User: The target is a HigA family addiction module antidote protein from Bacteroidota, and the binder is a nanobody.

Target sequence: MNRKIKHNTHPGELFREEIINAYGLTITEVAEMLGVTRPAISNLVNEKAGMSPMMALRIAKVFGGNAALWVRMQATYDLREAESNWENIKLKPYKQAQIA

Starting nanobody: EVQLVESGGGVVQPGGSLRLSCAASGFTISEYATYWYRQAAGIERELIASISLLGNIRYVDSVKGRFTISRDNSENTMYLQMNSLRAEDTGLYYCARTDSYSGSRRVRRPEDLDYWGQGTLVTVSS

Backbone model:
Amino acid sequence: MNRKIKHNTHPGELFREEIINAYGLTITEVAEMLGVTRPAISNLVNEKAGMSPMMALRIAKVFGGNAALWVRMQATYDLREAESNWENIKLKPYKQAQIA
Amino acid sequence: EVQLVESGGGVVQPGGSLRLSCAASGFTISEYATYWYRQAAGIERELIASISLLGNIRYVDSVKGRFTISRDNSENTMYLQMNSLRAEDTGLYYCARTDSYSGSRRVRRPEDLDYWGQGTLVTVSS
């Protein structure tokens, strides 16, 4: 029996595959188009940096789409990363009221 | 509730055309990668076409130039226009969706899809 662990997709992977590779662009070209540094793009596409709201706005302006979608992808990625360590944390729910 | 409903299947002669529809409900079709699969008798479902959440379209070699995938966002519906149909195109055609977290390049097998329609039958016979 194989248990399949779902891949946690970083926004940088989607940006790399669905924009950069899809349009045949270089890191240098993309940095110029977005008005940012080459390291900013390289770190994003290598998943070393997250998708910031400002970067999401720049991407949506230049390449179309919805900046909010990129921001949601980053939040989902971060939550799933945190959940991988969640099982070891033991917390009690706050009781809202126990009045006799 | 996420639902996908295929329609437009039927019987057609070789060389004929059909247009399949995949009506989506419970989600906005343009915000997710969506896929067409088909299944011939005795064979696993196979991917034939996809459109990513960013609008990038991919086809397998056996349908390139004959099939066209599209979306109508106002109708929340994906389409598959099938031209120059051949006997080997006979099968049950499904539309499917993955969660937004699955990268488009990682979807290769039916088990990578999270939601499926019931399928629409296409029969190509002389």
């Amino acid at each position: 029996m194989n248990r399949k662990i779902k891949h946690n997709t970083h926004p940088g992977e989607l940006f790399r595959e669905e924009i950069i590779n899809a349009y045949g662009l270089t890191i240098t070209e993309v940095a110029e188009m977005l008005g940012v540094t080459r390291p900013a793009i390289s770190n994003l596409v290598n998943e070393k940096a997250g998708m910031s709201p400002m970067m999401a706005l720049r991407i949506a302006k230049v390449f179309g789409g919805n900046a909010a979608l990129w921001v949601r992808m980053q939040a989902t990625y971060d939550l799933r990363e945190a959940e991988s360590n969640w099982e070891n944390i033991k917390l009690k729910p706050y009781k809202q009221a126990q009045i006799a | 509730e996420v639902q996908l409903v295929e329609s437009g299947g039927g019987v057609v002669q070789p060389g004929g055309s059909l247009r399949l529809s995949c009506a989506a409900s419970g989600f906005t079709i343009s915000e997710y990668a969506t896929y067409w699969y088909r299944q011939a008798a005795g064979i696993e479902r196979e991917l034939i076409a996809s459109i990513s959440l960013l609008g990038n379209i991919r086809y397998v070699d056996s349908v390139k130039g004959r099939f066209t995938i599209s979306r109508d966002n106002s109708e929340n519906t994906m389409y598959l226009q099938m031209n120059s149909l051949r006997a080997e195109d006979t099968g049950l055609y499904y539309c499917a969706r993955t969660d937004s977290y699955s990268g488009s390049r990682r979807v290769r097998r039916p088990e990578d899809l999270d939601y499926w329609g019931q399928g629409t039958l296409v029969t190509v016979s002389s």

Where does the nanobody sit?

Reply: It covers a mostly helical site, where the target's hydrophobic Ile19, Leu69 and Trp70 lie among acidic Glu13, Glu17 and Glu18 and basic Lys6 and Arg72. All structures and outcomes here are computed, with no experiment behind them. Numbering is sequential along each chain, not an antibody scheme, and "the template" means the best design so far.

User: Does S102G make the binder less effective?

Reply: No, it is predicted to be about equally effective, so the template stays. In CDR3, Ser102 only grazes the target's Thr9, and glycine grazes Thr9 and Leu14, suggesting little to lose. Elsewhere, contacts form with the target's Glu18 and Arg80, while binder Asp112 loses its salt bridge to target Lys4.

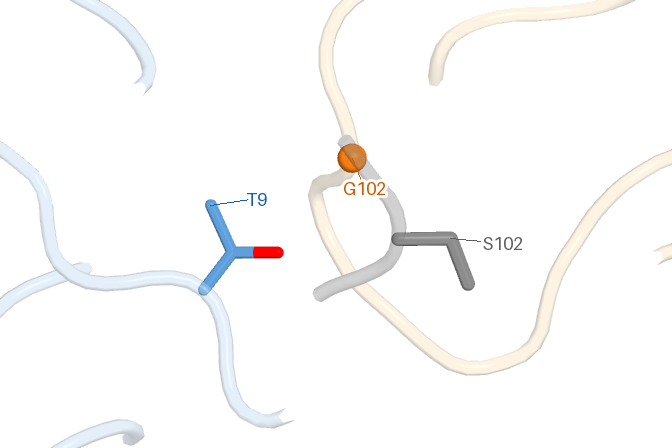
S102G beside target Thr9, with the old side chain gray, the new one orange and target residues blue. Each close-up shows one of several predicted models, with close polar atoms joined by dashes; some don't hold up in repeat predictions, and the text doesn't count them.

User: Would S102D+G103K disrupt binding?

Reply: Yes, predicted binding suffers badly. The original CDR3 residues only brush the target's Thr9 and Leu14. The variant has no reliable pose, so its contacts are unknown, but the loop may not accommodate the added charge and bulk.

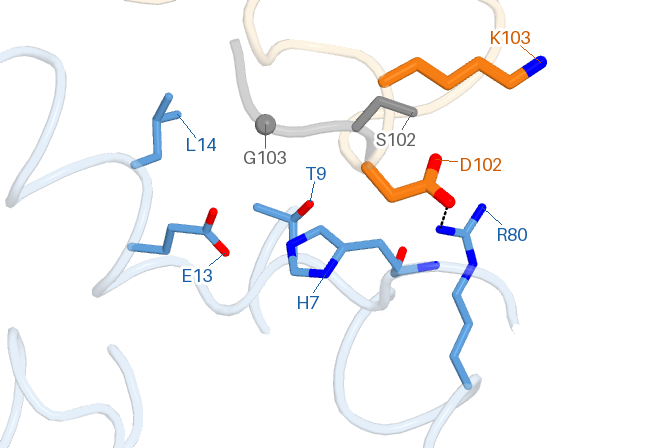
S102D+G103K with target Thr9, Glu13 and Leu14.

User: Were the binder to carry Y101I+R106N, how would it fare?

Reply: Likely worse than the template. In CDR3, Tyr101 rests against target Thr76, while Arg106 hydrogen-bonds to target His7 and pairs with Glu13. The variant cannot be placed confidently, but asparagine lacks the charge for that salt bridge.

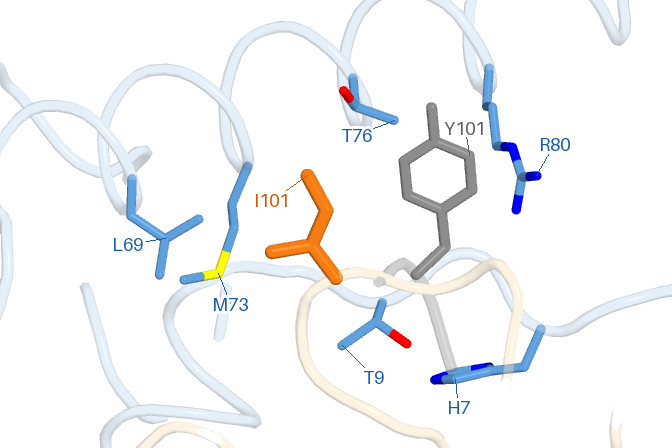
Y101I laid onto the earlier pose, near target Met73 and Thr76.

User: Does Y101Q+R106Q lose or gain affinity?

Reply: It loses predicted affinity, and its pose is uncertain. Glutamine can hydrogen-bond, but offers neither a ring for the target's Thr76 nor a charge for Glu13. Either loss could be responsible.

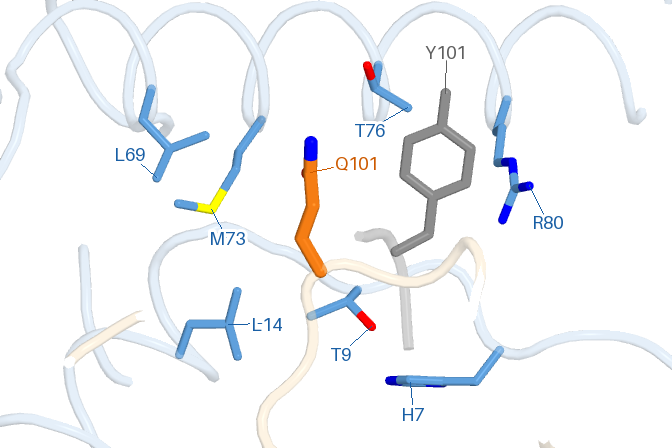
Y101Q laid onto the earlier pose, near target Met73 and Thr76.

User: Does N56F+R105I give better affinity than the template?

Reply: No, computed affinity is poorer. Asn56 in CDR2 hydrogen-bonds to the side chain and backbone of target Glu18, and Arg105 in CDR3 pairs with target Glu17. No dependable pose emerges, and neither hydrophobic side chain could supply those bonds.

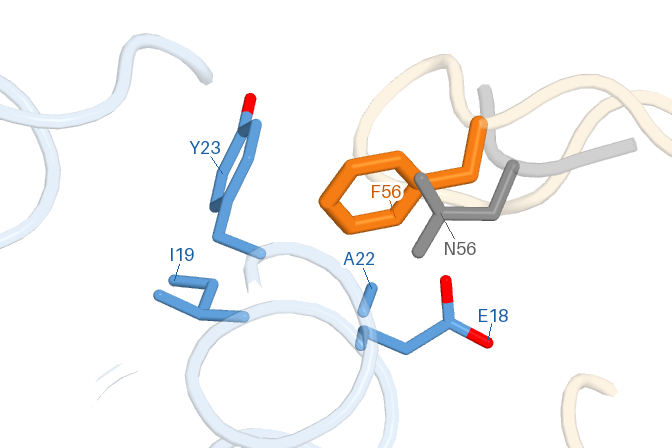
N56F with target Glu18, Ala22 and Tyr23.

User: Does D112W make the binder less effective?

Reply: Yes, it is predicted to be less effective, with no clear pose. This CDR3 swap removes the salt bridge to target Lys4, but S102G loses that harmlessly, so tryptophan's bulk may be the real cost.

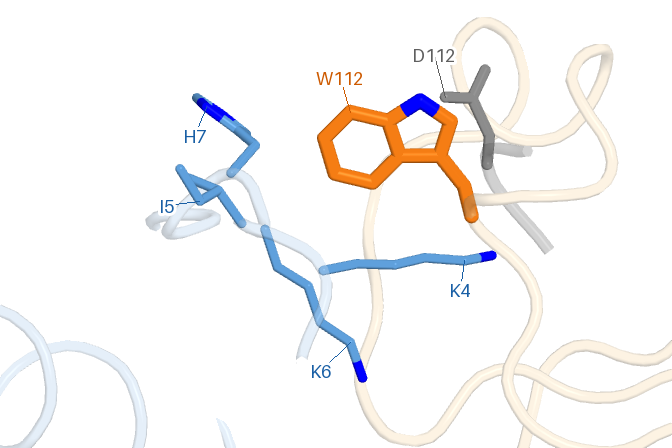
D112W with target Lys4 and Lys6.

User: Would N56I+R58Y disrupt binding?

Reply: Yes, modelled binding weakens, and the new contacts are unresolved. In CDR2, Arg58 hardly reaches target Glu17, whereas Asn56 hydrogen-bonds to target Glu18. Losing the asparagine is again a plausible cause, though it is not swapped alone.

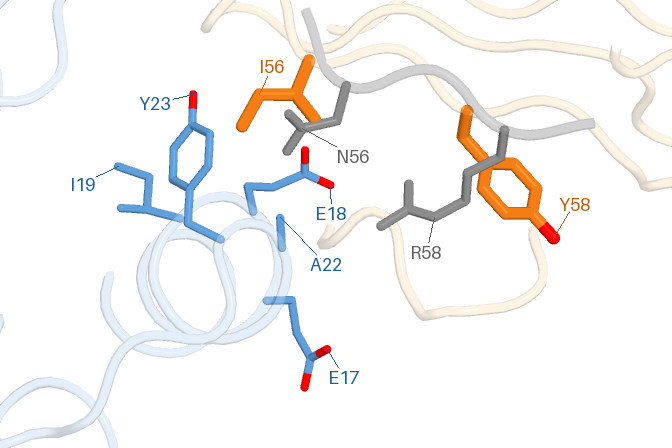
N56I+R58Y with target Glu17, Glu18 and Tyr23.

User: How would the binder fare with Y101F+S102Y?

Reply: Likely on par with the template, which is kept. Phe101 retains the contact with target Thr76, reaches Arg72 and Met73, and hydrogen-bonds through its backbone to Thr9. Tyr102 leans on target His7. The extra contacts bring no clear gain, but Tyr101's hydroxyl appears dispensable.

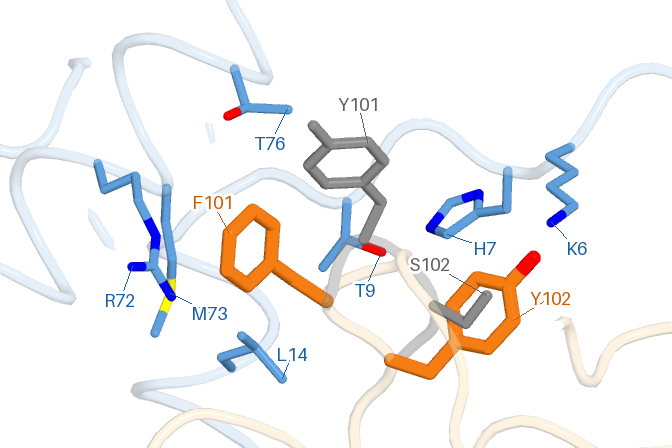
Y101F+S102Y with target His7, Met73 and Thr76.

User: Does D99T+Y101A lose or gain affinity?

Reply: It loses a great deal of predicted affinity and has no trustworthy pose. Threonine cannot replace the salt bridge from CDR3's Asp99 to target Lys6, and alanine is probably too short to cover target Thr76.

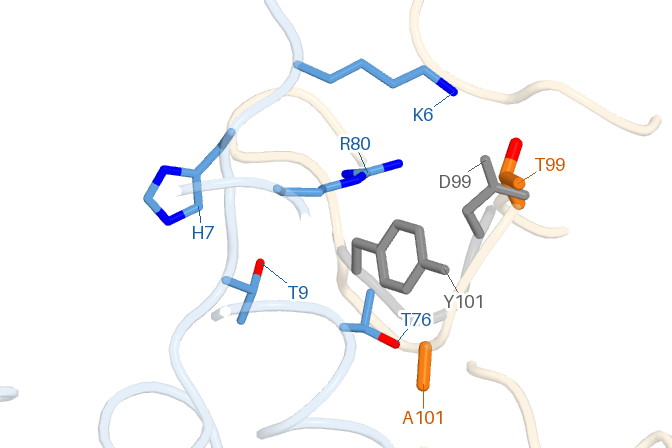
D99T+Y101A laid onto the earlier pose, near target Lys6 and Thr76.

User: Does Y101T+R106N improve affinity?

Reply: No, expected affinity is far poorer, with no settled pose. The contacts with target Thr76, His7 and Glu13 are again at stake. The drop exceeds that of Y101I+R106N, suggesting that position 101 prefers a larger, more hydrophobic residue to threonine.

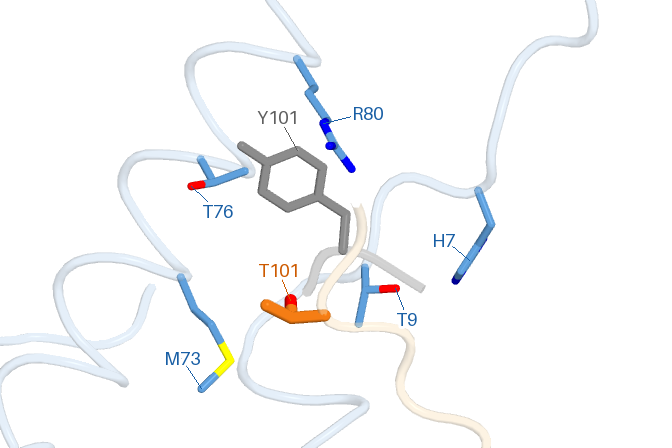
Y101T with target Met73 and Thr76.

User: Does L54R+N56R make the binder less effective?

Reply: Yes, far less effective in the prediction. Leu54 in CDR2 nestles against the target's Glu18, Ile19 and Trp70, next to Asn56's hydrogen bonds. The arginines cannot be located reliably, but long charged side chains may fit this partly hydrophobic patch poorly despite the nearby acids.

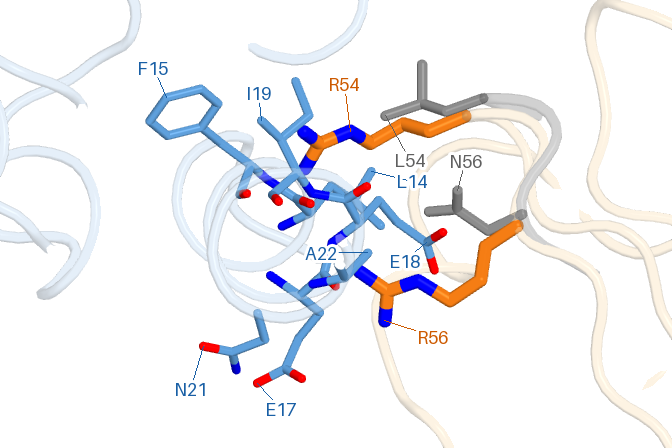
L54R+N56R laid onto the earlier pose, near target Glu18 and Ile19.

User: Would L54Q+D114E disrupt binding?

Reply: Yes, predicted binding is severely disrupted, leaving the pose uncertain. Glutamine makes Leu54's hydrophobic position polar, while glutamate lengthens the CDR3 acid that pairs with target Lys6. Since that charge is conserved, the leucine is the likelier loss, though this is not isolated.

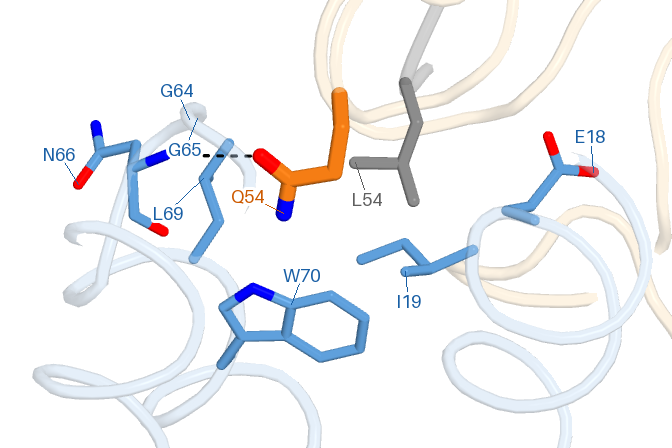
L54Q with target Glu18, Ile19 and Trp70.

User: Were it to carry S52L+Y101T, how would it fare?

Reply: Likely far worse than the template, with no convincing pose. In CDR2, Ser52 gives up the hydroxyl that bonds to target Glu18, and position 101 loses the ring against target Thr76. Both may contribute.

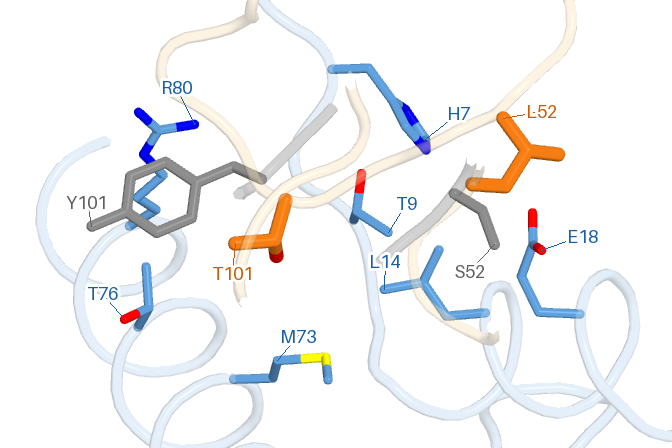
S52L+Y101T laid onto the earlier pose, near target Glu18 and Thr76.

User: Does L53F lose or gain affinity?

Reply: It gains greatly in predicted affinity and becomes the template. In CDR2, Leu53 lies against target Leu69 alone, whereas phenylalanine also reaches Leu14, Glu18, Trp70 and Met73. The ring seems to fill a hydrophobic hollow that leucine leaves partly empty. The backbone of binder Ser104 also bonds to Glu18, although the Leu54 contact with target Trp70 and the Asp112 bridge to target Lys4 disappear.

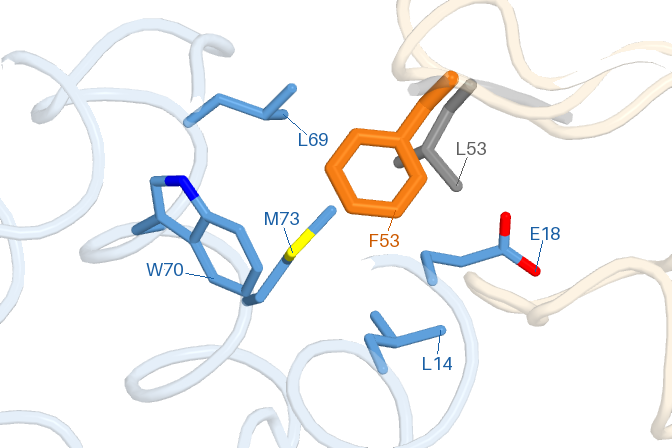
L53F with target Leu14, Leu69, Trp70 and Met73.

User: Does E31L give better affinity than this template?

Reply: No, computed affinity is far poorer, and the pose is unreliable. Glu31 in CDR1 touches target Leu69 and forms a salt bridge with Arg72. Leucine could offer packing but no charge, so the bridge appears important.

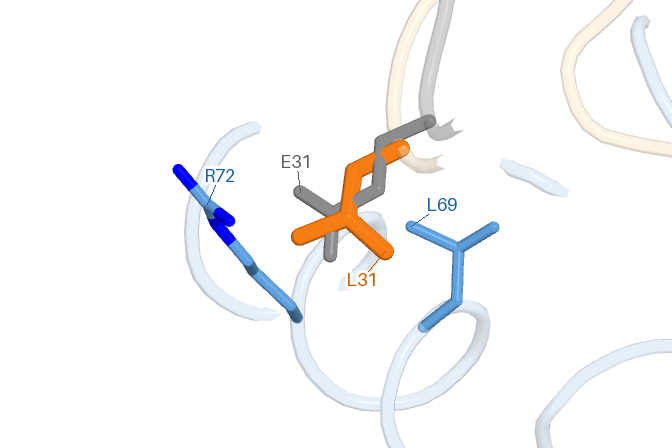
E31L with target Leu69 and Arg72.

User: Does D99E make the binder less effective?

Reply: No, it is predicted to be about equally effective, and the template stays. Here Asp99 only skims target Arg80, and the longer glutamate makes a salt bridge with it. The contacts do not explain why this brings no gain.

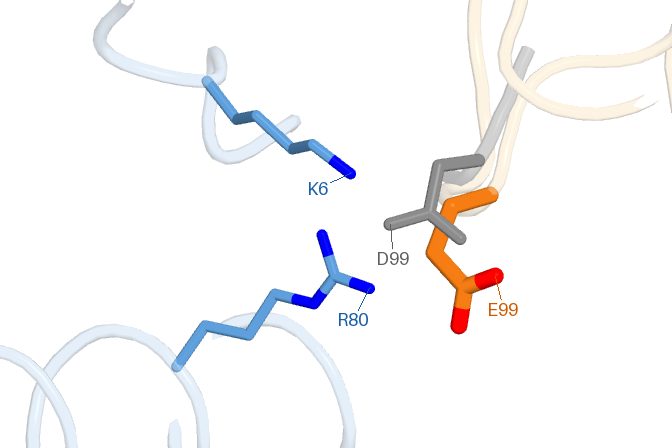
D99E with target Lys6 and Arg80.

User: Would G103S+R105Y disrupt binding?

Reply: No, it enhances predicted binding and becomes the template. Gly103 scarcely meets the target's Leu14 and Glu18, while serine presses against Glu17 and hydrogen-bonds to Glu18. Arg105 in the outgoing template rests on target Asn21 with no salt bridge, and tyrosine spreads over Glu17, Glu18 and Ala22. Binder Ser100 also gains a hydrogen bond to target Arg80. Closer coverage of the acidic helix may be the reason, but neither swap can take sole credit.

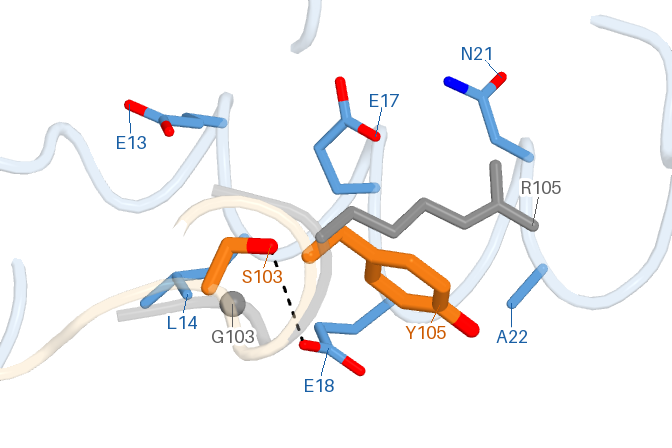
G103S+R105Y with target Glu17, Glu18, Asn21 and Ala22.

User: How would the binder fare with D99E+S102Y?

Reply: Likely better than the template, and both swaps are kept. Asp99 here pairs with target Lys6, whereas glutamate stays against Lys6 but bridges to Arg80, which loses its bond from binder Ser100. Ser102's glancing contacts give way to a tyrosine that lies on target His7 and hydrogen-bonds to its backbone. Each swap appears in an earlier neutral variant, so the gain may depend on their pairing or on the altered loop.

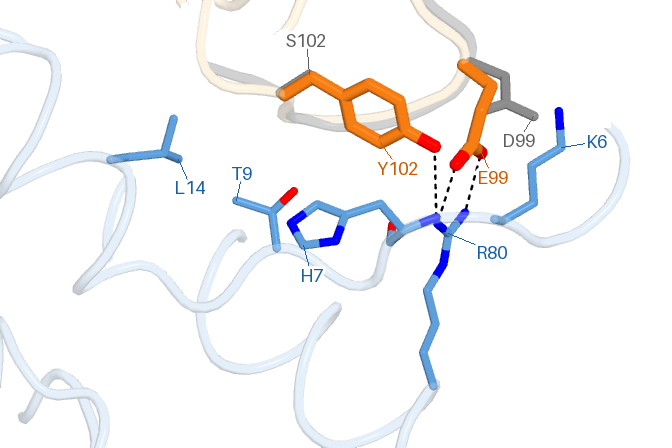
D99E+S102Y with target Lys6, His7 and Arg80.

User: Which design is best overall?

Reply: The one carrying L53F+D99E+S102Y+G103S+R105Y, which has a confidently modelled interface and is predicted to bind far better than the start.

Final sequence: EVQLVESGGGVVQPGGSLRLSCAASGFTISEYATYWYRQAAGIERELIASISFLGNIRYVDSVKGRFTISRDNSENTMYLQMNSLRAEDTGLYYCARTESYYSSYRVRRPEDLDYWGQGTLVTVSS

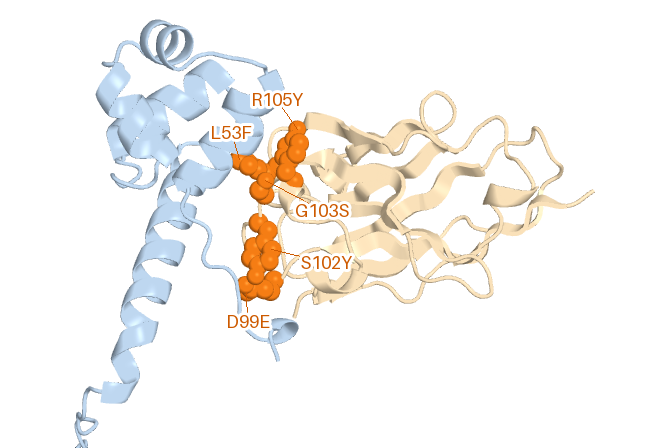
The final complex, with the target pale blue, the binder pale orange and the changed side chains as orange spheres.

User: What does this target want from a binder?

Reply: The predictions most clearly favor phenylalanine at binder position 53, against the target's Leu69, Trp70 and Met73, and an acid at 31 facing target Arg72. Paired swaps also support keeping the binder's hydrophobic Leu54, hydrogen-bonding Asn56, a ring at 101, and Arg106 opposite target Glu13. In CDR3, they favor Ser103 with Tyr105 over target Glu17 and Glu18, and Glu99 with Tyr102 toward target Arg80 and His7.

They disfavor leucine at 31 and tryptophan at 112 and, on evidence from pairs, polar or charged residues at 54, hydrophobic ones at 56, small ones at 101, and charges at 102 and 103 together.